Redesigning a nanobody against the sulfur oxidation protein SoxY

The target is SoxY from Pseudomonadota, a carrier protein in bacterial sulfur oxidation. The site in question spans a helix, several strands and the loops beside them, and mixes charged side chains with aromatic and aliphatic surface. The binder is a nanobody (VHH) of 114 residues.

Target sequence: MAATQPALPELIARLTDGAVPVRGRITLEIPALVENGNSVDTRIVVECPMTEADHVRWIHLIAEKNPFPDMARFHLGPRSGRAEVATTLRLATSQKVTAVAALSTGSYLMSDADVVVTLSACIDGG

Starting nanobody: QVQLVESGGGLVQAEGSLRLSCLVSGDDFEYYPLGWYRQAPGKQREFVARIIDDRHIEYADSVRGRFTISKDNSKKTLYLQMGSLQPEDTAVYYCRLSTLDIYWGQGTQVTVSS

A model of the two together, with the target as the first chain:
């Protein structure tokens, strides 16, 4: 029995407890076109001083069409140094990848990018 | 997997006080919003209070000034100090953690007699 997954707007609302994230101050660096969906280089940079009063609490990467949409979760604090994280994602299909960041100031930021996967590596199970 | 366990409910006279506790397992406690909700018989579950940290606290208008939400990150415990209790505060109180998934506790009954 397959579980029903919430749509992207509901996933975002759960993370932000209903607050509406704003665009800007967050950059999602991810290729728009990839042949290998099993290993997609992804980097997120947030414009943030990373002080006790003003830092990133977390960053989530969401891929709505993956079996598990919460692709990556990063917990940060003022001692993390830079508001920058990098990872490789596994994308099941061509889809939008969304980054959401929570700031210690109570605000939320978001960015997204459409990624096209041209080969069937993820579809074939690699 | 996250588990939330409420305690501290009970029967109290009007104008009395109670302190609810919610123990939360896992590593998400410190980073995500935590809250208290309540549900009276025949009514929908309603928001009571929410906390991210000591600078980001919100209350429903009906409880502002009477209830205080707080948390202890070292004990992974969320609290609700309830004062000046009235019969209309009678409900099952639930704690909630909201990440990509929504987690609820089993609830604790608060009954305020006149």
């Amino acid at each position: 029995m397959a579980a029903t997954q919430p749509a992207l707007p509901e996933l975002i609302a759960r993370l932000t407890d209903g607050a509406v994230p704003v665009r800007g101050r967050i950059t999602l660096e991810i290729p728009a076109l990839v042949e290998n969906g099993n290993s997609v280089d992804t980097r997120i940079v947030v414009e943030c001083p990373m002080t006790e009063a003003d830092h990133v609490r977390w960053i989530h990467l969401i891929a709505e069409k993956n079996p598990f949409p919460d692709m990556a979760r990063f917990h940060l604090g003022p001692r993390s140094g830079r508001a920058e994280v990098a990872t490789t994602l596994r994308l099941a299909t061509s889809q939008k990848v969304t980054a959401v960041a929570a700031l210690s100031t109570g605000s939320y930021l978001m960015s997204d990018a459409d990624v096209v996967v041209t080969l069937s590596a993820c579809i074939d199970g690699g | 997997q996250v588990q939330l366990v409420e305690s501290g409910g009970g029967l109290v006279q009007a104008e009395g006080s109670l302190r609810l506790s919610c123990l939360v397992s896992g590593d998400d406690f410190e980073y995500y919003p935590l809250g208290w909700y309540r549900q009276a018989p025949g009514k929908q579950r309603e928001f009571v209070a929410r906390i991210i940290d000591d600078r980001h606290i919100e209350y429903a208008d009906s409880v502002r000034g009477r209830f205080t939400i707080s948390k202890d990150n070292s004990k992974k415990t969320l609290y609700l100090q309830m004062g000046s209790l009235q019969p209309e505060d009678t409900a099952v109180y639930y704690c909630r953690l909201s990440t990509l998934d929504i987690y609820w506790g089993q609830g604790t009954q608060v009954t305020v007699s006149s």

Residues are numbered sequentially along each chain, not by an antibody scheme. All structures here are computed, and every verdict on binding is a prediction from scoring a modeled interface, not a measurement.

All three of the nanobody's binding loops touch SoxY at the start. In CDR1, Asp28 forms a salt bridge with target Arg73, while Tyr31 and Tyr32 meet target Trp58, His60 and His75. In CDR2, Arg50 pairs with target Asp17 and Asp53 with target Arg57. CDR3 lies along the target helix bearing Leu11, Arg14 and Leu15. Each mutant is made from, and compared with, the parent sequence, meaning the best design so far. Replacements are always in the nanobody.

1. His56 to Asn and Ile57 to Thr, both in CDR2, give a mutant that scores about level with the parent sequence. His56 rests against target Thr105 and Gly106 and hydrogen-bonds to the Thr105 backbone. The smaller Asn gives up those contacts and bonds to the backbone of target Ser104, while binder Ser98 picks up contact with target Asp17. Position 57 has no lasting contact as either Ile or Thr. Gains and losses seem to cancel, and neither replacement is kept.

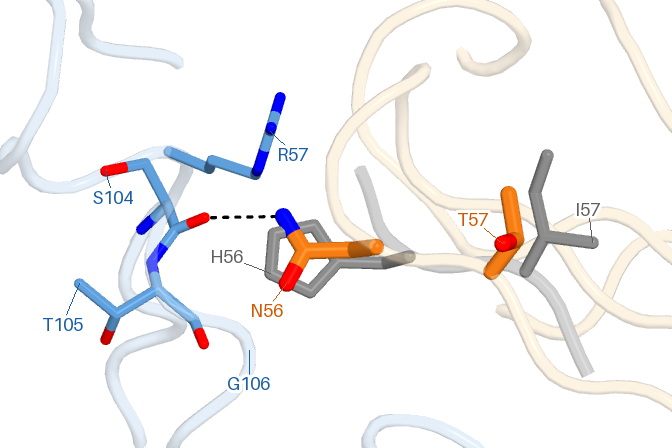
His56 to Asn and Ile57 to Thr, with old side chains in gray, new ones in orange, and target Arg57, Ser104, Thr105 and Gly106 in blue. In every panel, a dashed line is a polar contact in that particular model; the text counts only contacts that most of the models share.

2. With Arg96 to Lys and Ser98 to Asp in CDR3, the nanobody is expected to be a much weaker binder. In the parent sequence, Arg96 forms a salt bridge with target Asp17, and Ser98 hydrogen-bonds to the backbone of target Arg14. The mutant cannot be placed reliably on SoxY, so its contacts are unknown. A new carboxylate near Asp17 may be repelled, and Lys may pair less well than Arg, but the two effects cannot be separated.

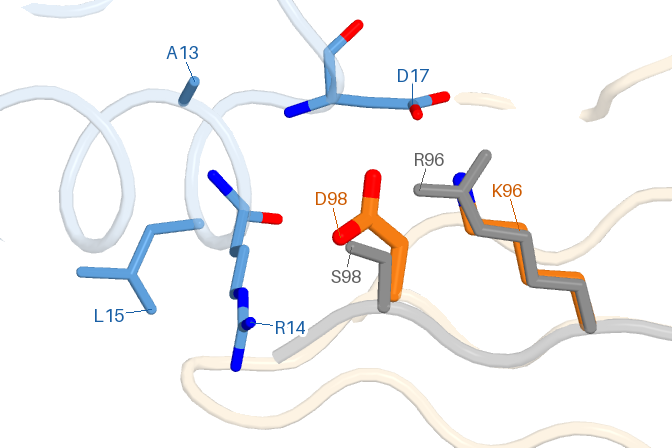
Arg96 to Lys and Ser98 to Asp, overlaid on the parent pose beside target Arg14, Leu15 and Asp17.

3. Asp28 to Phe in CDR1, combined with Asp53 to Glu in CDR2, scores far below the parent sequence. Both aspartates form salt bridges, Asp28 with target Arg73 and Asp53 with target Arg57. Phe removes the first charge, and Glu holds the second one carbon farther out. No dependable complex emerges to show which change matters.

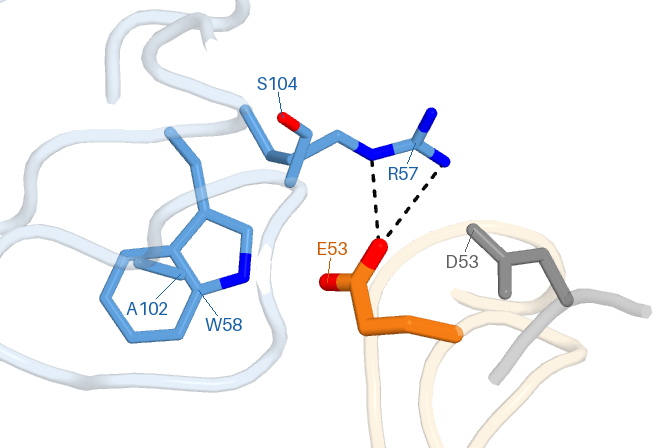
Asp53 to Glu, shown with target Arg57, Trp58, Ala102 and Ser104.

4. Asp53 to Glu on its own makes the nanobody much less likely to bind, by the model. This replacement could therefore account for the previous result, leaving the effect of Phe28 open. Glu keeps the charge that pairs with target Arg57, yet the mutant has no well-defined position on SoxY. Charge alone appears insufficient here, and the shorter reach of Asp may fit the loop better.

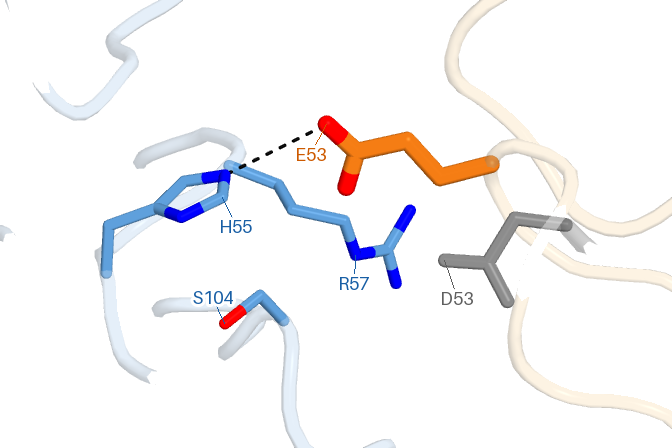
Asp53 to Glu beside target His55, Arg57 and Ser104.

5. Changing Thr99 to Arg in CDR3 yields what is expected to be a far weaker binder. Thr99 makes a backbone-to-backbone hydrogen bond with target Leu15. Arg could in principle make the same bond, but the model finds no convincing arrangement for the mutant. Backbone bonds need a close approach, which a long, positive side chain may hinder near target Arg14 and Arg73.

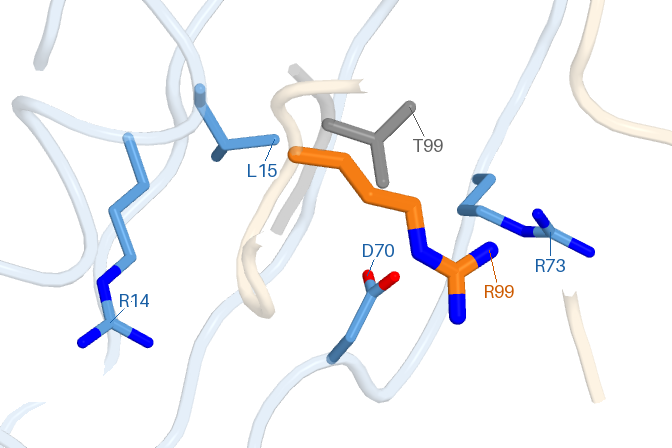
Thr99 to Arg among target Arg14, Leu15, Asp70 and Arg73.

6. The mutant carrying Tyr32 to Trp in CDR1 and Asp53 to Tyr in CDR2 scores far below the parent sequence. Tyr32 nestles against target Trp58, His60 and His75 and hydrogen-bonds to both histidines. Trp is bulkier and lacks the hydroxyl, while Tyr53 has no charge to offer target Arg57. Either could be responsible, and the modeled complex is too uncertain to decide between them.

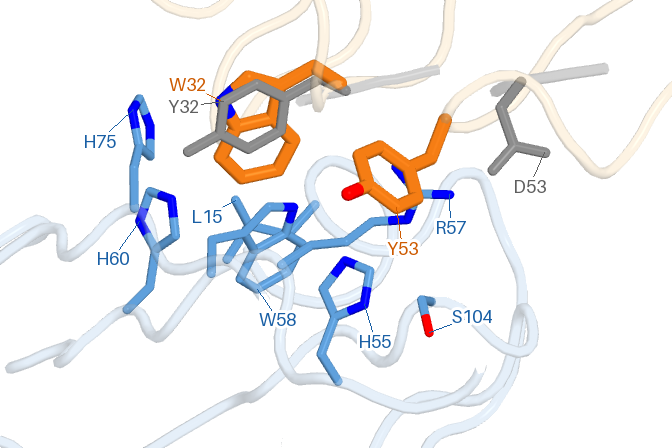
Tyr32 to Trp and Asp53 to Tyr, laid onto the parent pose with target Arg57, Trp58, His60 and His75.

7. Arg55 to Val in CDR2 and Ser98 to Ile in CDR3 leave the design much less likely to bind, by the model. Arg55 sits near the like charge of target Arg57, so removing it might seem helpful. However, the small, polar Ser98, bonded to the backbone of target Arg14, becomes a branched hydrocarbon. Crowding or a lost bond there is a plausible cause, although the mutant gives no trustworthy structure to check.

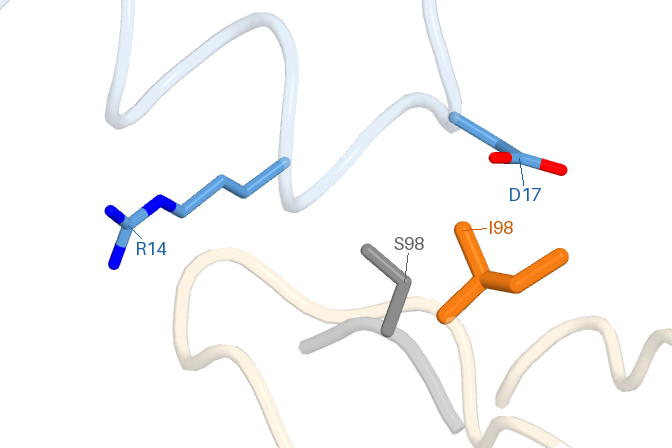
Ser98 to Ile, superimposed on the parent pose near target Arg14 and Asp17.

8. Tyr31 to Trp, in CDR1, is expected to make a stronger binder. Tyr31 touches target His75 and makes a backbone hydrogen bond with target Trp58. Trp keeps both, adds a hydrogen bond to His75, and engages target Arg57 through packing and a backbone hydrogen bond. Binder Glu30 also gains a backbone bond to Arg57 and binder Ser98 meets target Asp17, although the salt bridge from binder Asp53 is lost. The larger indole ring probably spans this patch more fully. This mutant becomes the parent sequence.

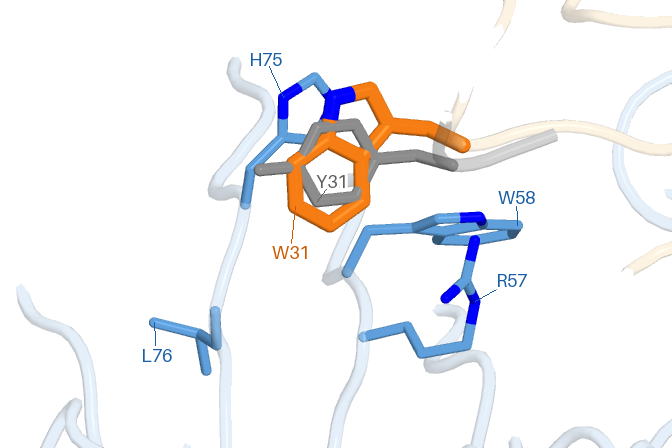
Tyr31 to Trp with target Arg57, Trp58, His75 and Leu76.

9. Pairing Tyr32 to Glu in CDR1 with Arg50 to Phe in CDR2 gives a design that scores far below the parent sequence. Tyr32 now lies against target Leu15, Trp58 and His60, and Arg50 forms a salt bridge with target Asp17. The mutant, whose placement is unresolved, puts a charge where a ring was packed and a ring where a charge was paired. Both mismatches may contribute.

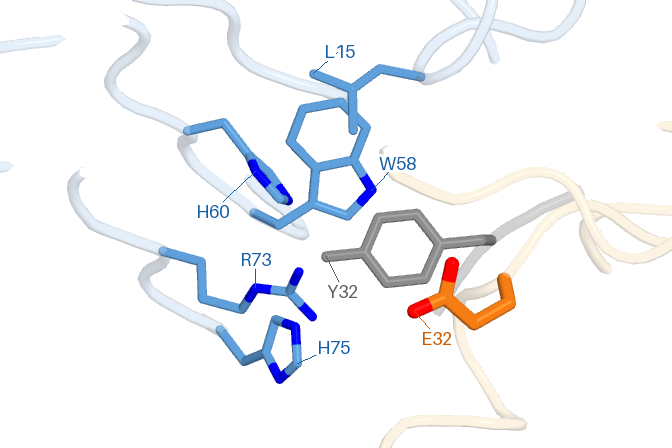
Tyr32 to Glu, overlaid on the parent pose among target Leu15, Trp58, His60 and His75.

10. After Glu30 to Asp in CDR1 and Leu100 to Arg in CDR3, the nanobody is less likely to bind, by the model. Leu100 touches target Leu11, Leu15 and Asp70 and makes a backbone hydrogen bond with target Arg14, whereas Arg100 retains only the Asp70 contact. Asp30 merely grazes target Arg57, without the backbone bond that Glu30 makes. Losing hydrophobic contact with the helix is a likely cost, but both positions give something up.

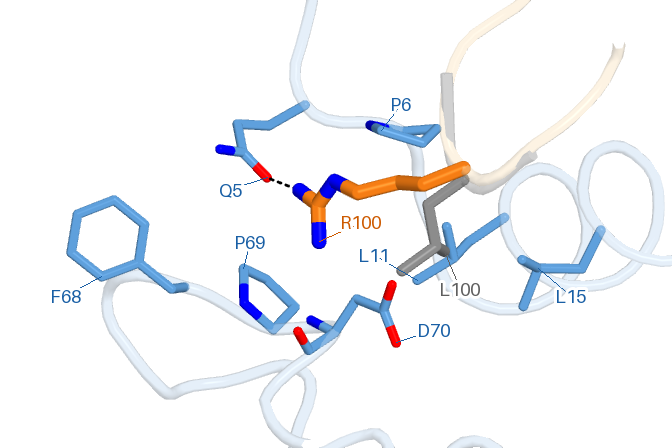
Leu100 to Arg near target Leu11, Leu15, Pro69 and Asp70.

11. At the same two positions, Glu30 to Ala and Leu100 to Tyr are expected to produce a much weaker binder. No reliable binding geometry is found. Glu30 meets target Arg57 through a backbone bond, which Ala might preserve. Suspicion therefore leans toward Tyr100, whose rigid ring and polar tip may not fit beside target Leu11 and Leu15, though this pair cannot establish that.

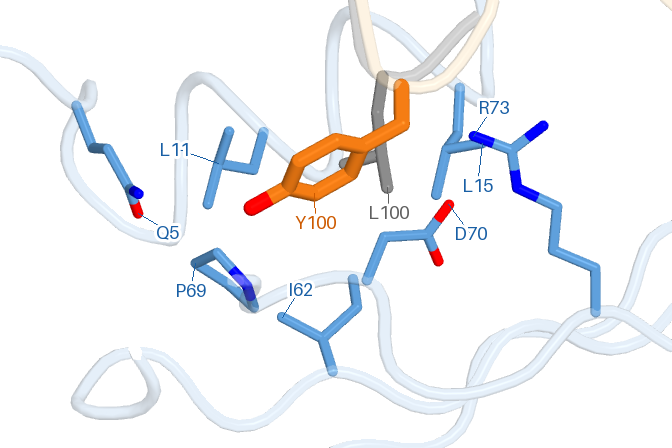
Leu100 to Tyr with target Leu11, Leu15, Ile62, Pro69 and Asp70.

12. A mutant with Arg50 to Tyr and Arg55 to His, both in CDR2, scores far below the parent sequence. Arg55 only brushes target Ala53 and Ser104, while Arg50 lies against target Asp17 and pairs with its charge. Tyr cannot supply that salt bridge. The new contacts are uncertain, but this result and mutant 9 together suggest that position 50 needs its positive charge.

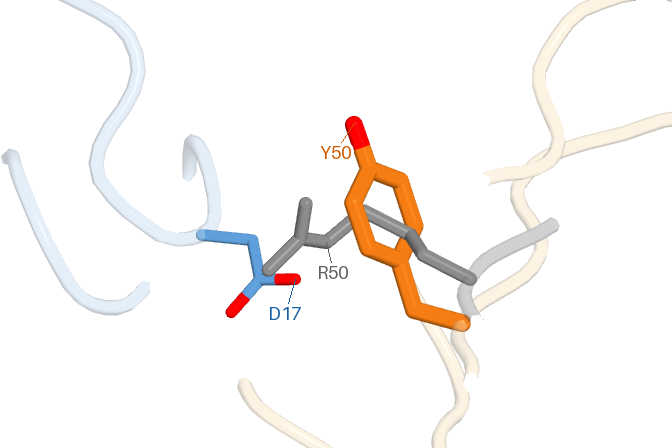
Arg50 to Tyr next to target Asp17.

13. Pro33 to Ala in CDR1 and Arg55 to Lys in CDR2 make the design more likely to bind, by the model. Ala33 touches target Asp17 just as Pro did, and Lys55 has no persistent contact where Arg had only marginal ones. The contacts do not explain the gain, though releasing proline's backbone constraint might let CDR1 settle better. Both replacements join Trp31 in the parent sequence.

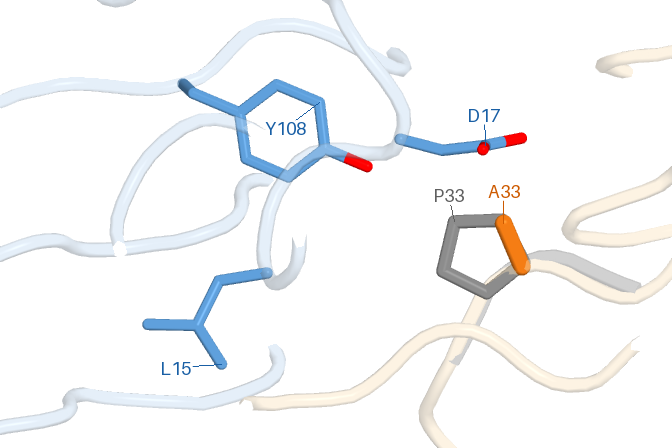
Pro33 to Ala beside target Leu15, Asp17 and Tyr108.

14. With His56 to Trp and Glu58 to Lys in CDR2, the mutant scores above the parent sequence. Trp56 still covers target Thr105 and Gly106 but lacks the histidine's hydrogen bond to the Thr105 backbone. Because glycine leaves the backbone exposed, a broad, flat ring may suit this spot. Among other shifts, binder Ile52 gains contact with target Asp17 and binder Asp53 with target Arg57, while binder Arg96 loses its salt bridge. Position 58 makes no regular contact before or after, but its charge reversal could act at a distance, so neither replacement can take sole credit. Both are carried forward.

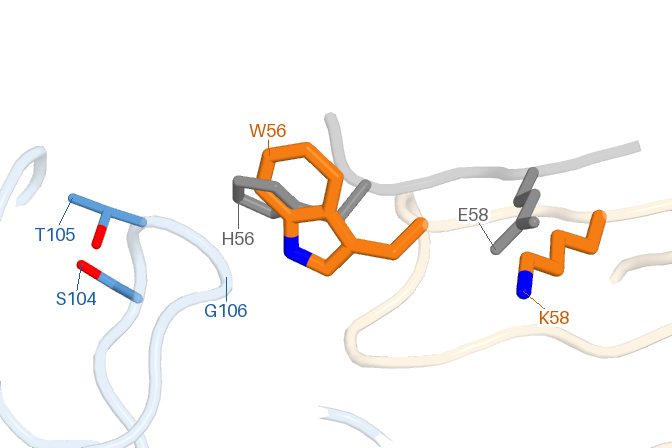
His56 to Trp and Glu58 to Lys, shown with target Ser104, Thr105 and Gly106.

15. Ile52 to Phe together with Asp53 to Glu, in CDR2, is expected to give a far weaker binder. Ile52 touches target Asp17, whereas Phe lies against target Gly106 and Tyr108. The parent sequence again has a salt bridge from Asp53 to target Arg57, and Glu keeps it while reaching target Ser104. Binder Glu30 and Arg96 even gain salt bridges. However, binder Trp31 loses its hydrogen bonds to target Arg57 and His75, and binder Tyr32 leaves target Leu15. The added contacts apparently do not make up for a disturbed fit, and Glu53 is already suspect from mutant 4.

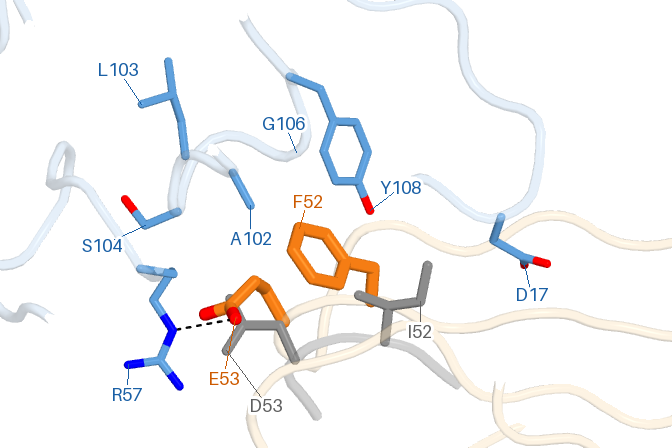
Ile52 to Phe and Asp53 to Glu among target Asp17, Arg57, Ser104, Gly106 and Tyr108.

16. Tyr32 to Gly in CDR1 and Asp101 to Asn in CDR3 render the nanobody far less likely to bind, by the model. Asp101 only skims target Arg14, but Tyr32 fits against target Leu15, Trp58, His60 and His75. Gly removes the whole side chain and makes the backbone more flexible. That is probably the larger loss, although no credible complex is available to confirm it.

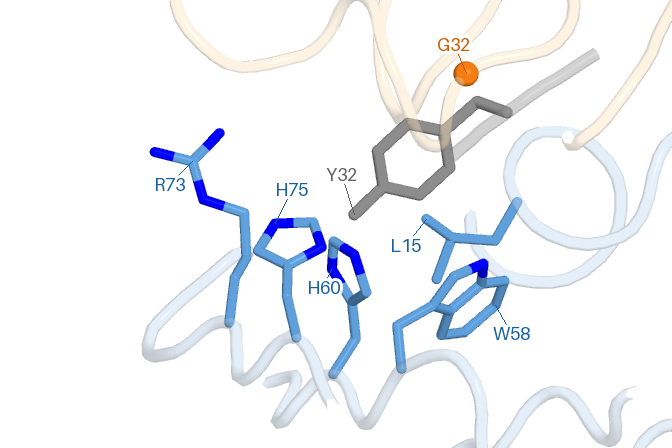
Tyr32 to Gly with target Leu15, Trp58, His60 and His75.

17. The combination of Asp53 to Glu in CDR2 and Ile102 to Asp in CDR3 scores far below the parent sequence. Glu53 keeps the salt bridge with target Arg57. Asp102 touches target Arg14 as Ile did, forming no salt bridge despite its charge. Binder Trp56 gains contact with target Ser104, and binder Glu30 loses its backbone bond to Arg57. These small shifts hardly explain so large a drop, but it matches every other mutant carrying Glu53.

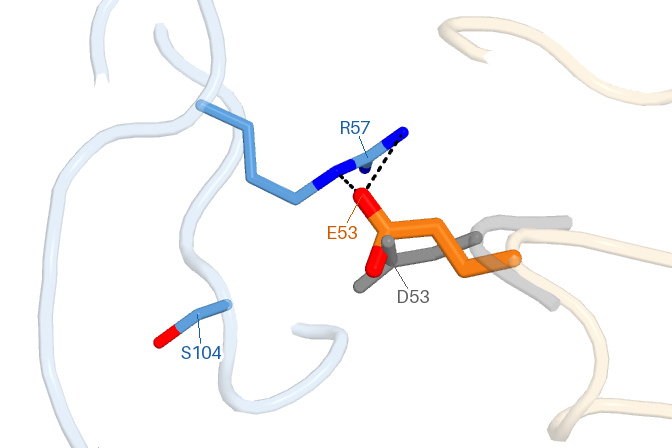
Asp53 to Glu near target Arg57 and Ser104.

18. The single replacement Leu100 to Lys, in CDR3, is expected to make a much weaker binder. In this parent sequence, Leu100 is surrounded by target Leu11, Leu15, His60, Ile62, Pro69 and Asp70, a largely nonpolar pocket. The Lys mutant settles into no clear position. Burying a charge there probably costs more than Asp70 can repay, which also fits the milder decline of mutant 10, with Arg100.

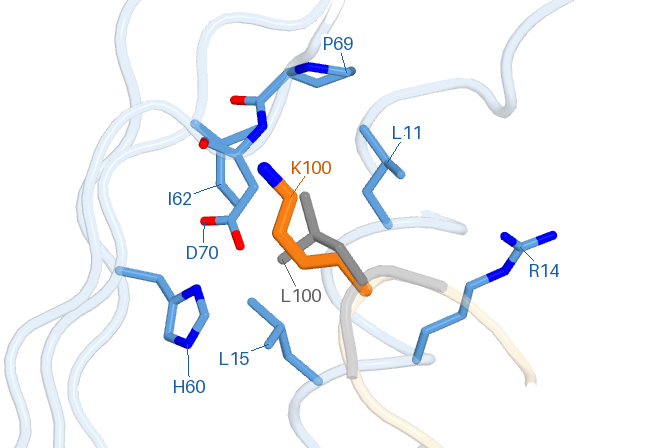
Leu100 to Lys, laid onto the parent pose among target Leu11, Leu15, His60, Ile62, Pro69 and Asp70.

The best design overall is mutant 14, which carries Tyr31 to Trp, Pro33 to Ala, Arg55 to Lys, His56 to Trp and Glu58 to Lys. It scores far above the starting nanobody, and its interface is predicted with confidence.

Final sequence: QVQLVESGGGLVQAEGSLRLSCLVSGDDFEWYALGWYRQAPGKQREFVARIIDDKWIKYADSVRGRFTISKDNSKKTLYLQMGSLQPEDTAVYYCRLSTLDIYWGQGTQVTVSS

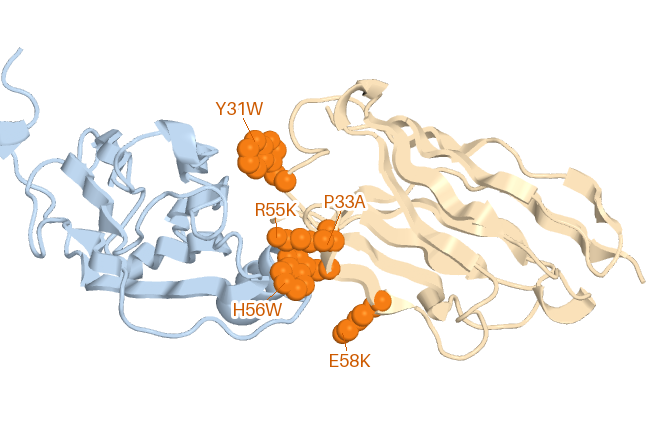
The whole final complex, with SoxY in pale blue, the nanobody in pale orange and the side chains that differ from the start as orange spheres.

Against this site on SoxY, the predictions favor two aromatic residues in CDR1: Trp31 against target Arg57 and His75, and Tyr32 against target Trp58, with hydrogen bonds to His60 and His75. Trp31 is the only gain traced to a single replacement. Trp56 over target Thr105 and Gly106 is favored in company with Lys58, as is Ala33 with Lys55.

Around these rings, the modeled interface pairs binder Arg50 with target Asp17, a short Asp53 with target Arg57, and Asp28 with target Arg73. In CDR3, it favors aliphatic Leu100 in the pocket beside the helix, with small Ser98 and Thr99 bonded to the helix backbone and Ile102 against target Arg14.

The predictions argue most directly against Glu53, Arg99 and Lys100, each tested alone. Paired replacements also caution against exchanging Tyr32, putting an aromatic ring at position 50, or adding bulk or negative charge at position 98. On this target, they favor side chains that match in size and shape as well as in charge.